# Tuning a minibinder for a Nocardioides nucleotidyltransferase

The target, a nucleotidyltransferase from Nocardioides: MLGANGLLPTGLVSVSAAQVHQHFVAPFTSSTTRQRLYDQWLLHRQAIETIIPIERQWLNGSYVTSKVDPGDIDVVTFIDGDALNSLAPPQQALLQDLIAGPSTRDRWGIDSYFVPTYAEGHPDRTAARKAEGYWRRMWTNVKGSTLTKGFLEVGA

The starting binder: MKEERKEKLKNFMKRHGLDKKFGDKMSEKDLEDTVDRFDDIDFDDDDDPIAGLMIFSYLARKFRNR

Modelled complex:
Amino acid sequence: MLGANGLLPTGLVSVSAAQVHQHFVAPFTSSTTRQRLYDQWLLHRQAIETIIPIERQWLNGSYVTSKVDPGDIDVVTFIDGDALNSLAPPQQALLQDLIAGPSTRDRWGIDSYFVPTYAEGHPDRTAARKAEGYWRRMWTNVKGSTLTKGFLEVGA
Amino acid sequence: MKEERKEKLKNFMKRHGLDKKFGDKMSEKDLEDTVDRFDDIDFDDDDDPIAGLMIFSYLARKFRNR
Repeated sequence: MLGANGLLPTGLVSVSAAQVHQHFVAPFTSSTTRQRLYDQWLLHRQAIETIIPIERQWLNGSYVTSKVDPGDIDVVTFIDGDALNSLAPPQQALLQDLIAGPSTRDRWGIDSYFVPTYAEGHPDRTAARKAEGYWRRMWTNVKGSTLTKGFLEVGA
Repeated sequence: MKEERKEKLKNFMKRHGLDKKFGDKMSEKDLEDTVDRFDDIDFDDDDDPIAGLMIFSYLARKFRNR
């Protein structure tokens, strides 16, 4: 799955949660962080799912490279915007604590971010699609380089 | 109107609690960049918690290392 340079091939690579373990945990027999971060990611995913269904997630950062001991996982969670608007304010506040960027890392091992989704024709879809494009561009580019790379998409 | 939209963004940030988290970190260029990034968002809409969360994620990533 990883290329000779230790990076995913450019593009979005669709995987299951089991395939994340198969490719980014099991082969790293010396890693002291990868199994723990995988378990934290699943618990965090379940914490969100207790509040609201996840449509999909993108996973990025050193976790999806050949680095032996990544310190966290970078995650964007895609959630239906209409469903999110239907949450009562206390539920929205709980969700915000789970998608609080670097602040989420201390408790959950992930830098956790959010993009809404909307059906075709929804007035807010253009803004949501622009946000998705922003994350795709940022995560396709290798920081400080002209190189491009891939990252993971995990379904519901 | 660029200045009008920056002022609306500042008010939006105050309503959504973003000014307390990011206000001291935002340069004038950061405000302009944010206005341009979210040119489809109505910053005067008080009933848009989604925009607040989406803009939070953008700013949280932007200032991750500052």

The binder has 66 residues, so every higher residue number below belongs to the target. Its fourth helix lies across a largely hydrophobic surface running from Leu84 past Phe114 and Tyr113 to Tyr134 and Trp135, while an acidic binder loop sits beside Lys130.

All structures and verdicts here come from computer prediction, with nothing measured at the bench. Each mutant is compared with the template, the best design so far.

## 1. L53N and R61S

The binder's Leu53 rests on the target's Leu84, Gln96 and Phe114, and Arg61 lies against Tyr113, Trp135 and Met138. With both replaced, predicted binding is much weaker. No reliable pose emerges, probably because short polar side chains cover these greasy patches poorly.

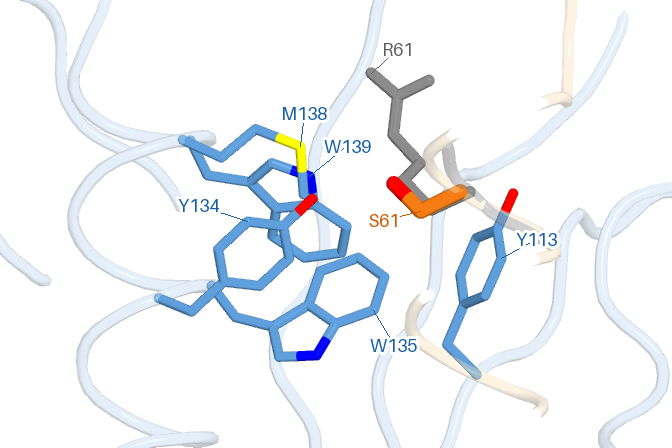
R61S near Tyr113 and Trp135, with the old side chain gray, the new one orange and target residues blue. Here and below, any dashes link polar atoms that lie close in one sampled model; only those that persist from model to model count as bonds in the text.

## 2. F56I and R61E

Phe56 touches the target's Ala100, while Arg61 leans on its aromatic patch. The pair is predicted to diminish binding. Both new residues keep those neighbors, and Glu61 hydrogen bonds to Tyr113, but contacts elsewhere go, including Asp40's salt bridge to Lys130. Glutamate may suit the rings less than a long, positive side chain does.

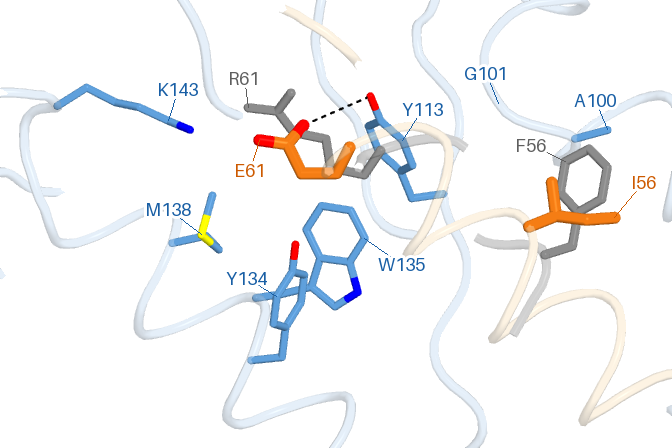
F56I and R61E with Ala100, Tyr113 and Trp135.

## 3. D40A and S57D

Asp40 pairs with the target's Lys130. Ser57 sits against Tyr113 and hydrogen bonds to the Phe114 backbone. These replacements are predicted to be very harmful, leaving no dependable pose. Aspartate would likely bury a charge while losing serine's hydrogen-bond donor, though D40A may contribute.

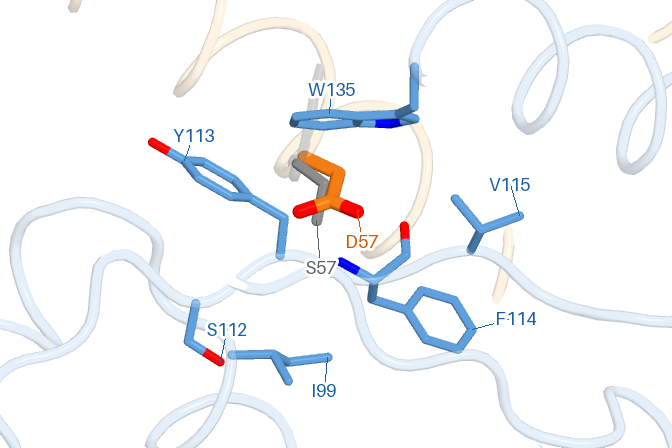
S57D beside Tyr113 and Phe114.

## 4. P49T and M54A

Pro49 touches the target's Gln92, and Met54 reaches Pro116, Ala127 and Ala131. Predicted binding falls sharply. The mutant has no convincing placement, plausibly because alanine leaves methionine's hydrophobic niche empty.

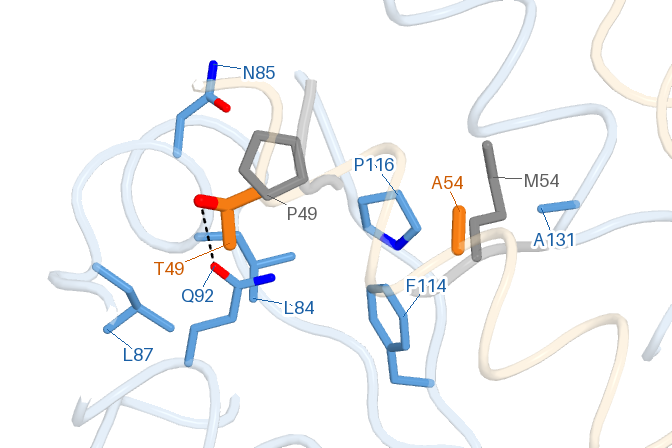
P49T and M54A with Gln92, Pro116 and Ala131.

## 5. I50A and F56E

Ile50 contacts the target's Leu84, Asn85, Phe114 and Pro116, and Phe56 rests on Ala100. This mutant is predicted to boost binding greatly and becomes the template.

Ala50 still touches Phe114, and its backbone now hydrogen bonds to Asn85, as does Asp48. Glu56 gains a hydrogen bond to Gln96. A smaller residue 50 may let the helix settle closer, but the two replacements share the credit.

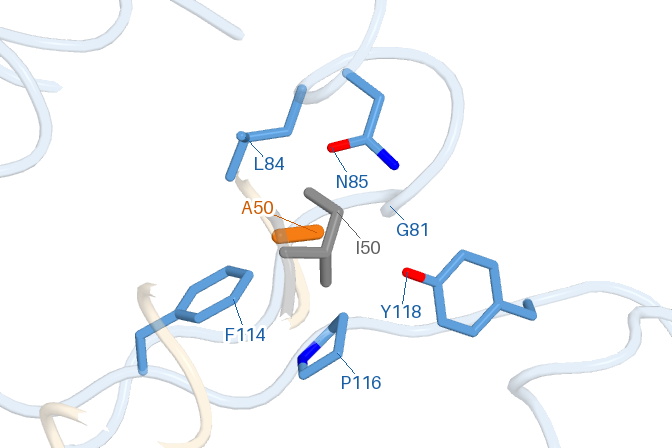
I50A among Leu84, Asn85, Phe114 and Pro116.

## 6. R37L and L53N

Arg37 lies on the target's Tyr134, near the like-charged Arg137. Leu53 now touches Ile99 as well as Leu84, Gln96 and Phe114. Predicted binding is far weaker, with no trustworthy pose. L53N recurs from the first mutant, which casts suspicion on putting an amide in this oily pocket.

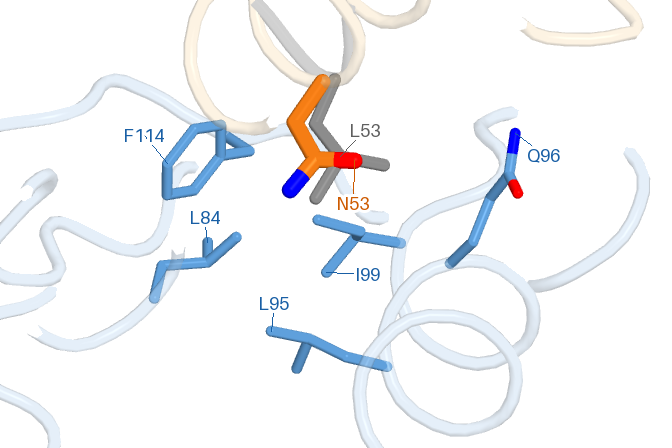
L53N with Leu84, Ile99 and Phe114.

## 7. D39A and I41V

Asp39 forms a salt bridge with the target's Lys130, and Ile41 touches Asp124 and Ala127. Trimming both is predicted to diminish binding severely. Neither new residue holds a lasting contact, suggesting that the loop needs its charge, its reach or both.

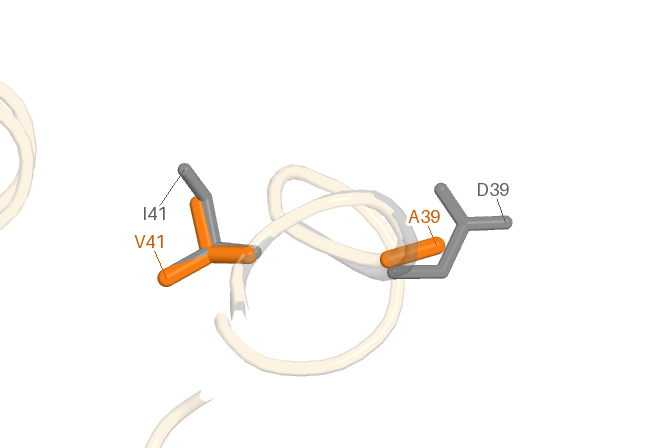
The binder's D39A and I41V replacements.

## 8. D48E and Y58Q

Asp48 hydrogen bonds to the target's Asn85 near the acidic Asp124, while Tyr58 rests on Tyr134. The swap is predicted to be harmless, without improving on the template. Glu48 loses the hydrogen bond and stays near Asp124. Gln58 touches Tyr134 and Trp135, so a ring seems optional here.

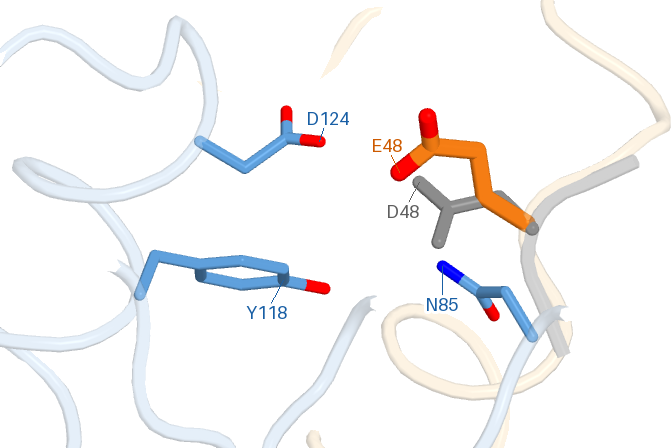
D48E near Asn85, Tyr118 and Asp124.

## 9. P49V and A50K

Pro49 contacts the target's Leu84, Asn85 and Gln92, while Ala50 bonds to Asn85 through its backbone and touches Phe114. Together the replacements are predicted to be very harmful. No clear pose survives, and a long, charged lysine probably fits badly in alanine's snug spot.

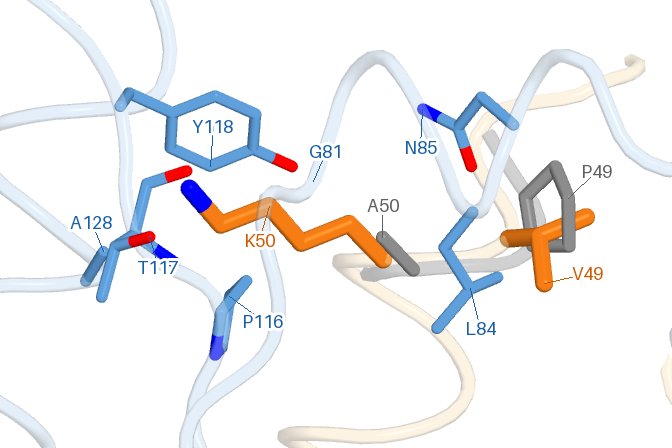
P49V and A50K around Leu84, Asn85 and Pro116.

## 10. P49R and R64D

Pro49 sits by the target's Leu84, Asn85 and Gln92, and Arg64 makes salt bridges to Asp74 and Asp111. Predicted binding hardly changes, so the template stays. Arg49 adds hydrogen bonds to Asn85 and Gln96, perhaps offsetting Asp64's lost bridges and its proximity to Asp111. Asp40 also loses its bridge to Lys130.

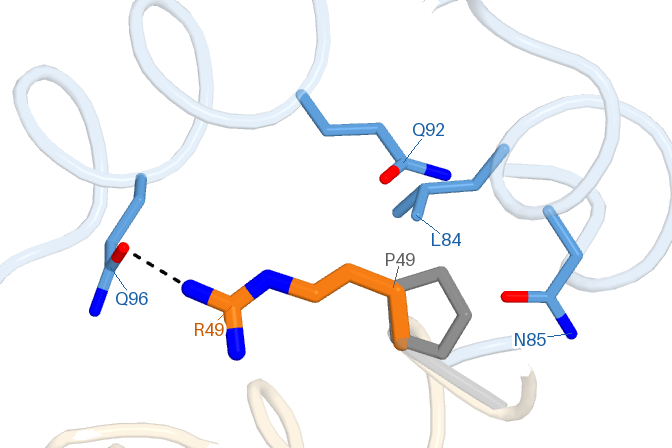
P49R with Leu84, Asn85, Gln92 and Gln96.

## 11. M1S and R37Q

Met1 has no regular contact with the target, while Arg37 lies on Tyr134 near Arg137. Predicted binding is stronger, and this mutant takes over as the template.

Gln37 hydrogen bonds to the Lys130 backbone, and the binder's Asp36 gains a backbone hydrogen bond to that residue too. Ser1 stays off the interface. Relief of repulsion from Arg137 is a plausible explanation, although R37Q is not tested alone.

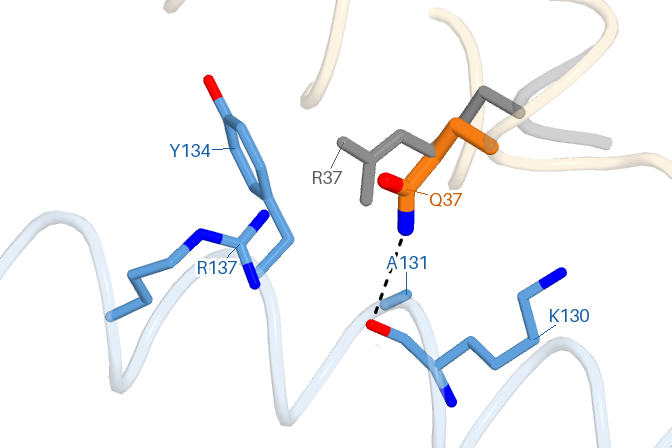
R37Q with Lys130, Tyr134 and Arg137.

## 12. D48S and P49I

Asp48 bonds to the target's Asn85, and Pro49 touches Asn85 and Gln92. The effect on predicted binding is negligible, and neither replacement is kept. Ser48 only grazes the target, while Ile49 meets Leu84 and Gln92 and bonds to Asn85 through its backbone. Both positions appear forgiving.

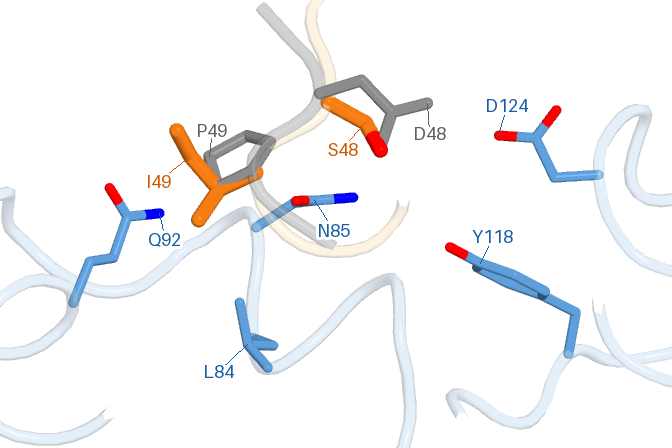
D48S and P49I near Leu84, Asn85 and Gln92.

## 13. L53N and R61S

In this template, Leu53 still occupies the pocket by the target's Phe114, and Arg61 spans Tyr113, Tyr134 and Trp135. Once again the pair is predicted to diminish binding drastically. No credible pose remains, so the gains elsewhere apparently cannot replace this packing.

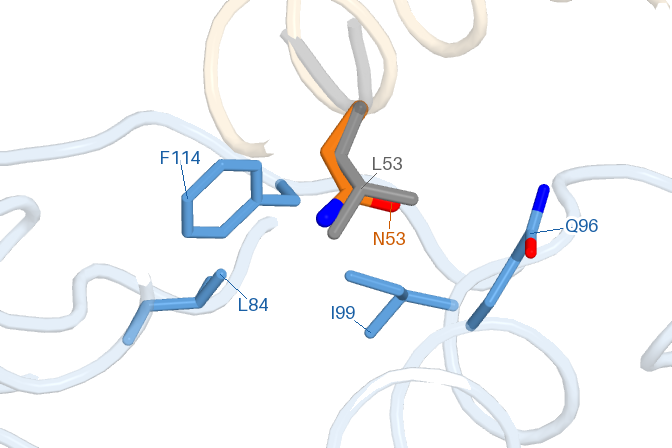
L53N against Leu84, Gln96, Ile99 and Phe114.

## 14. Q37E and A50L

Gln37 bonds to the target's Lys130 backbone, and Ala50's backbone bonds to Asn85. Predicted binding is much weaker, and the pose becomes uncertain. Leucine may crowd the helix away, in keeping with alanine outperforming isoleucine in mutant 5. Glutamate also cannot donate glutamine's hydrogen bond.

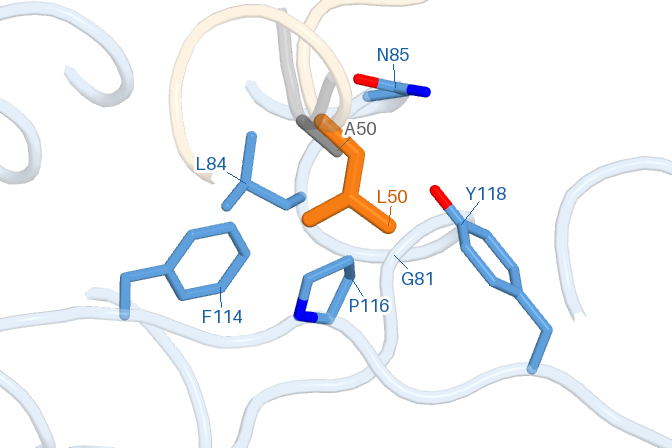
A50L among Gly81, Leu84, Asn85 and Phe114.

## 15. F38L and D40V

Phe38 just brushes the target's Ala131, while Asp40 touches Thr126 and Ala127 and pairs with Lys130. The mutant is predicted to be very harmful to binding. Leu38 makes no consistent contact, and Val40 keeps the packing without the salt bridge. Mutant 10 tolerated losing that bridge, so the contacts alone don't explain this drop.

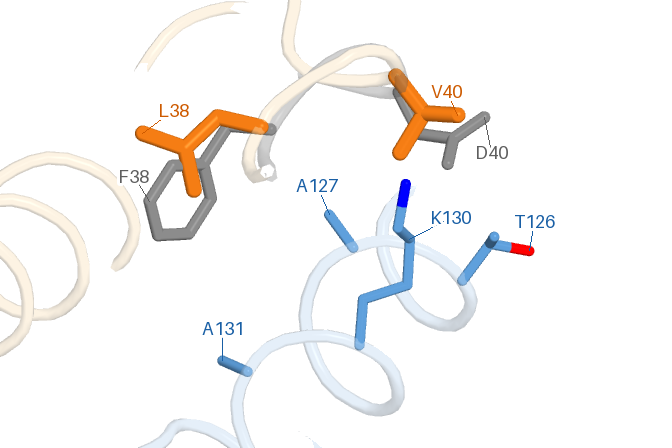
F38L and D40V near Thr126, Ala127, Lys130 and Ala131.

## 16. Q37L and D39E

Gln37 and Asp39 both hold the target's Lys130, by a hydrogen bond and a salt bridge respectively. Predicted binding is about level, and the template stands. Leu37 packs against Lys130 and Tyr134, and Glu39 preserves the bridge. Leucine's acceptability here points further to L53N as the problem in mutant 6.

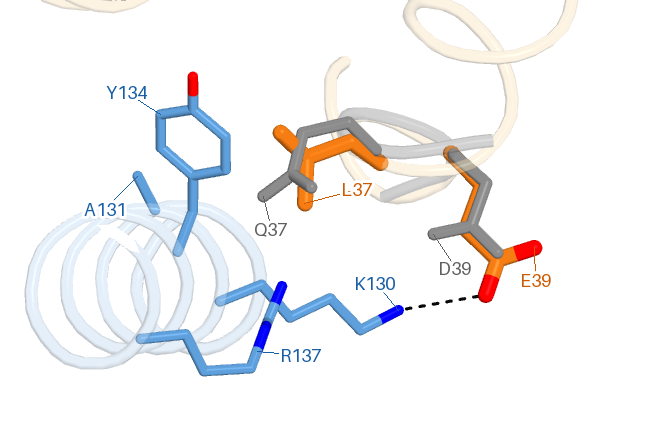
Q37L and D39E with Lys130, Tyr134 and Arg137.

## 17. M54R and E56R

Met54 nestles among the target's Phe114, Pro116, Ala127 and Ala131, and Glu56 bonds to Gln96. Two arginines are predicted to diminish binding steeply, with no settled pose. Arg54 would push a charge into a hydrophobic niche, the likelier of the two causes.

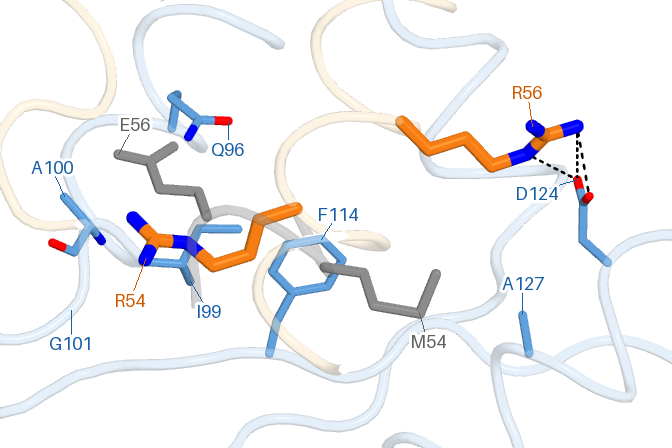
M54R and E56R with Gln96, Phe114 and Ala127.

## 18. K62R and R64A

Lys62 skims the target's Tyr134, and Arg64 pairs with Asp74 and Asp111 near Arg105. These replacements are predicted to be neutral and are not kept. Arg62 also skims Tyr134, while Ala64 loses both bridges. Those peripheral ion pairs may be worth little, given competition from water and repulsion from Arg105.

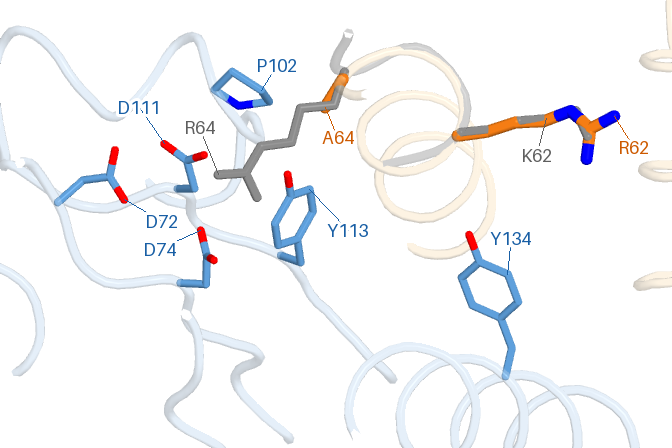
K62R and R64A near Asp74, Asp111 and Tyr134.

## 19. R61K and R64Y

Arg61 covers the target's Tyr113, Tyr134 and Trp135, and Arg64 holds its two salt bridges. Predicted binding is essentially unchanged, leaving the template in place. Lys61 still lies on Tyr113 and Trp135, suggesting that either long, positive side chain suits the rings. Tyr64 rests on Pro102.

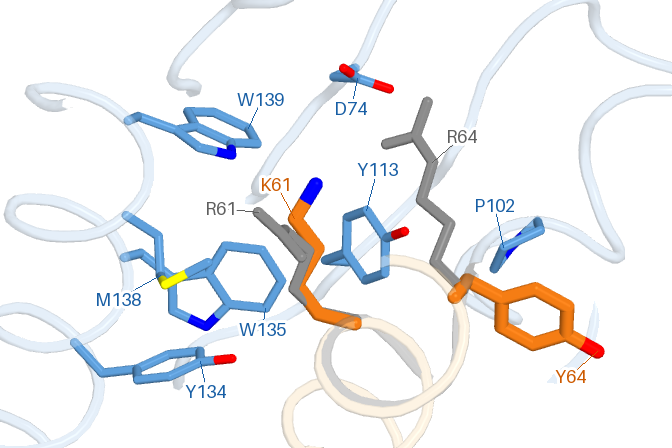
R61K and R64Y with Pro102, Tyr113 and Trp135.

## What this target wants

The best design is mutant 11, carrying M1S, R37Q, I50A and F56E. Its modelled interface is confident, and its predicted binding is far stronger than the starting binder's.

Its sequence: SKEERKEKLKNFMKRHGLDKKFGDKMSEKDLEDTVDQFDDIDFDDDDDPAAGLMIESYLARKFRNR

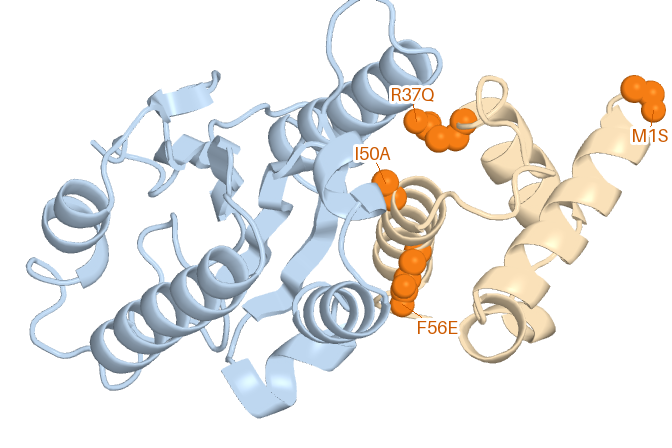
The final complex, with the target pale blue, the binder pale orange and the replaced side chains as orange spheres.

Every replacement came paired with another, so rules for single positions are inferences. The predictions favor hydrophobic Leu53 and Met54 around the target's Phe114, a small Ala50 beside Asn85, and Ser57 bonded to the Phe114 backbone. Glu56 supplies a polar partner for Gln96, and arginine or lysine at 61 covers Tyr113 and Trp135.

Near the target's Lys130, they favor uncharged glutamine or leucine at 37, an acid at 39, and keeping Phe38, Asp40 and Ile41. Binder positions 48, 49, 58, 62 and 64 look more flexible.

The changes to avoid, going by these predictions, are bulk at 50, a polar residue at 53, a small or charged one at 54, an acid at 57, and a short or acidic side chain at 61.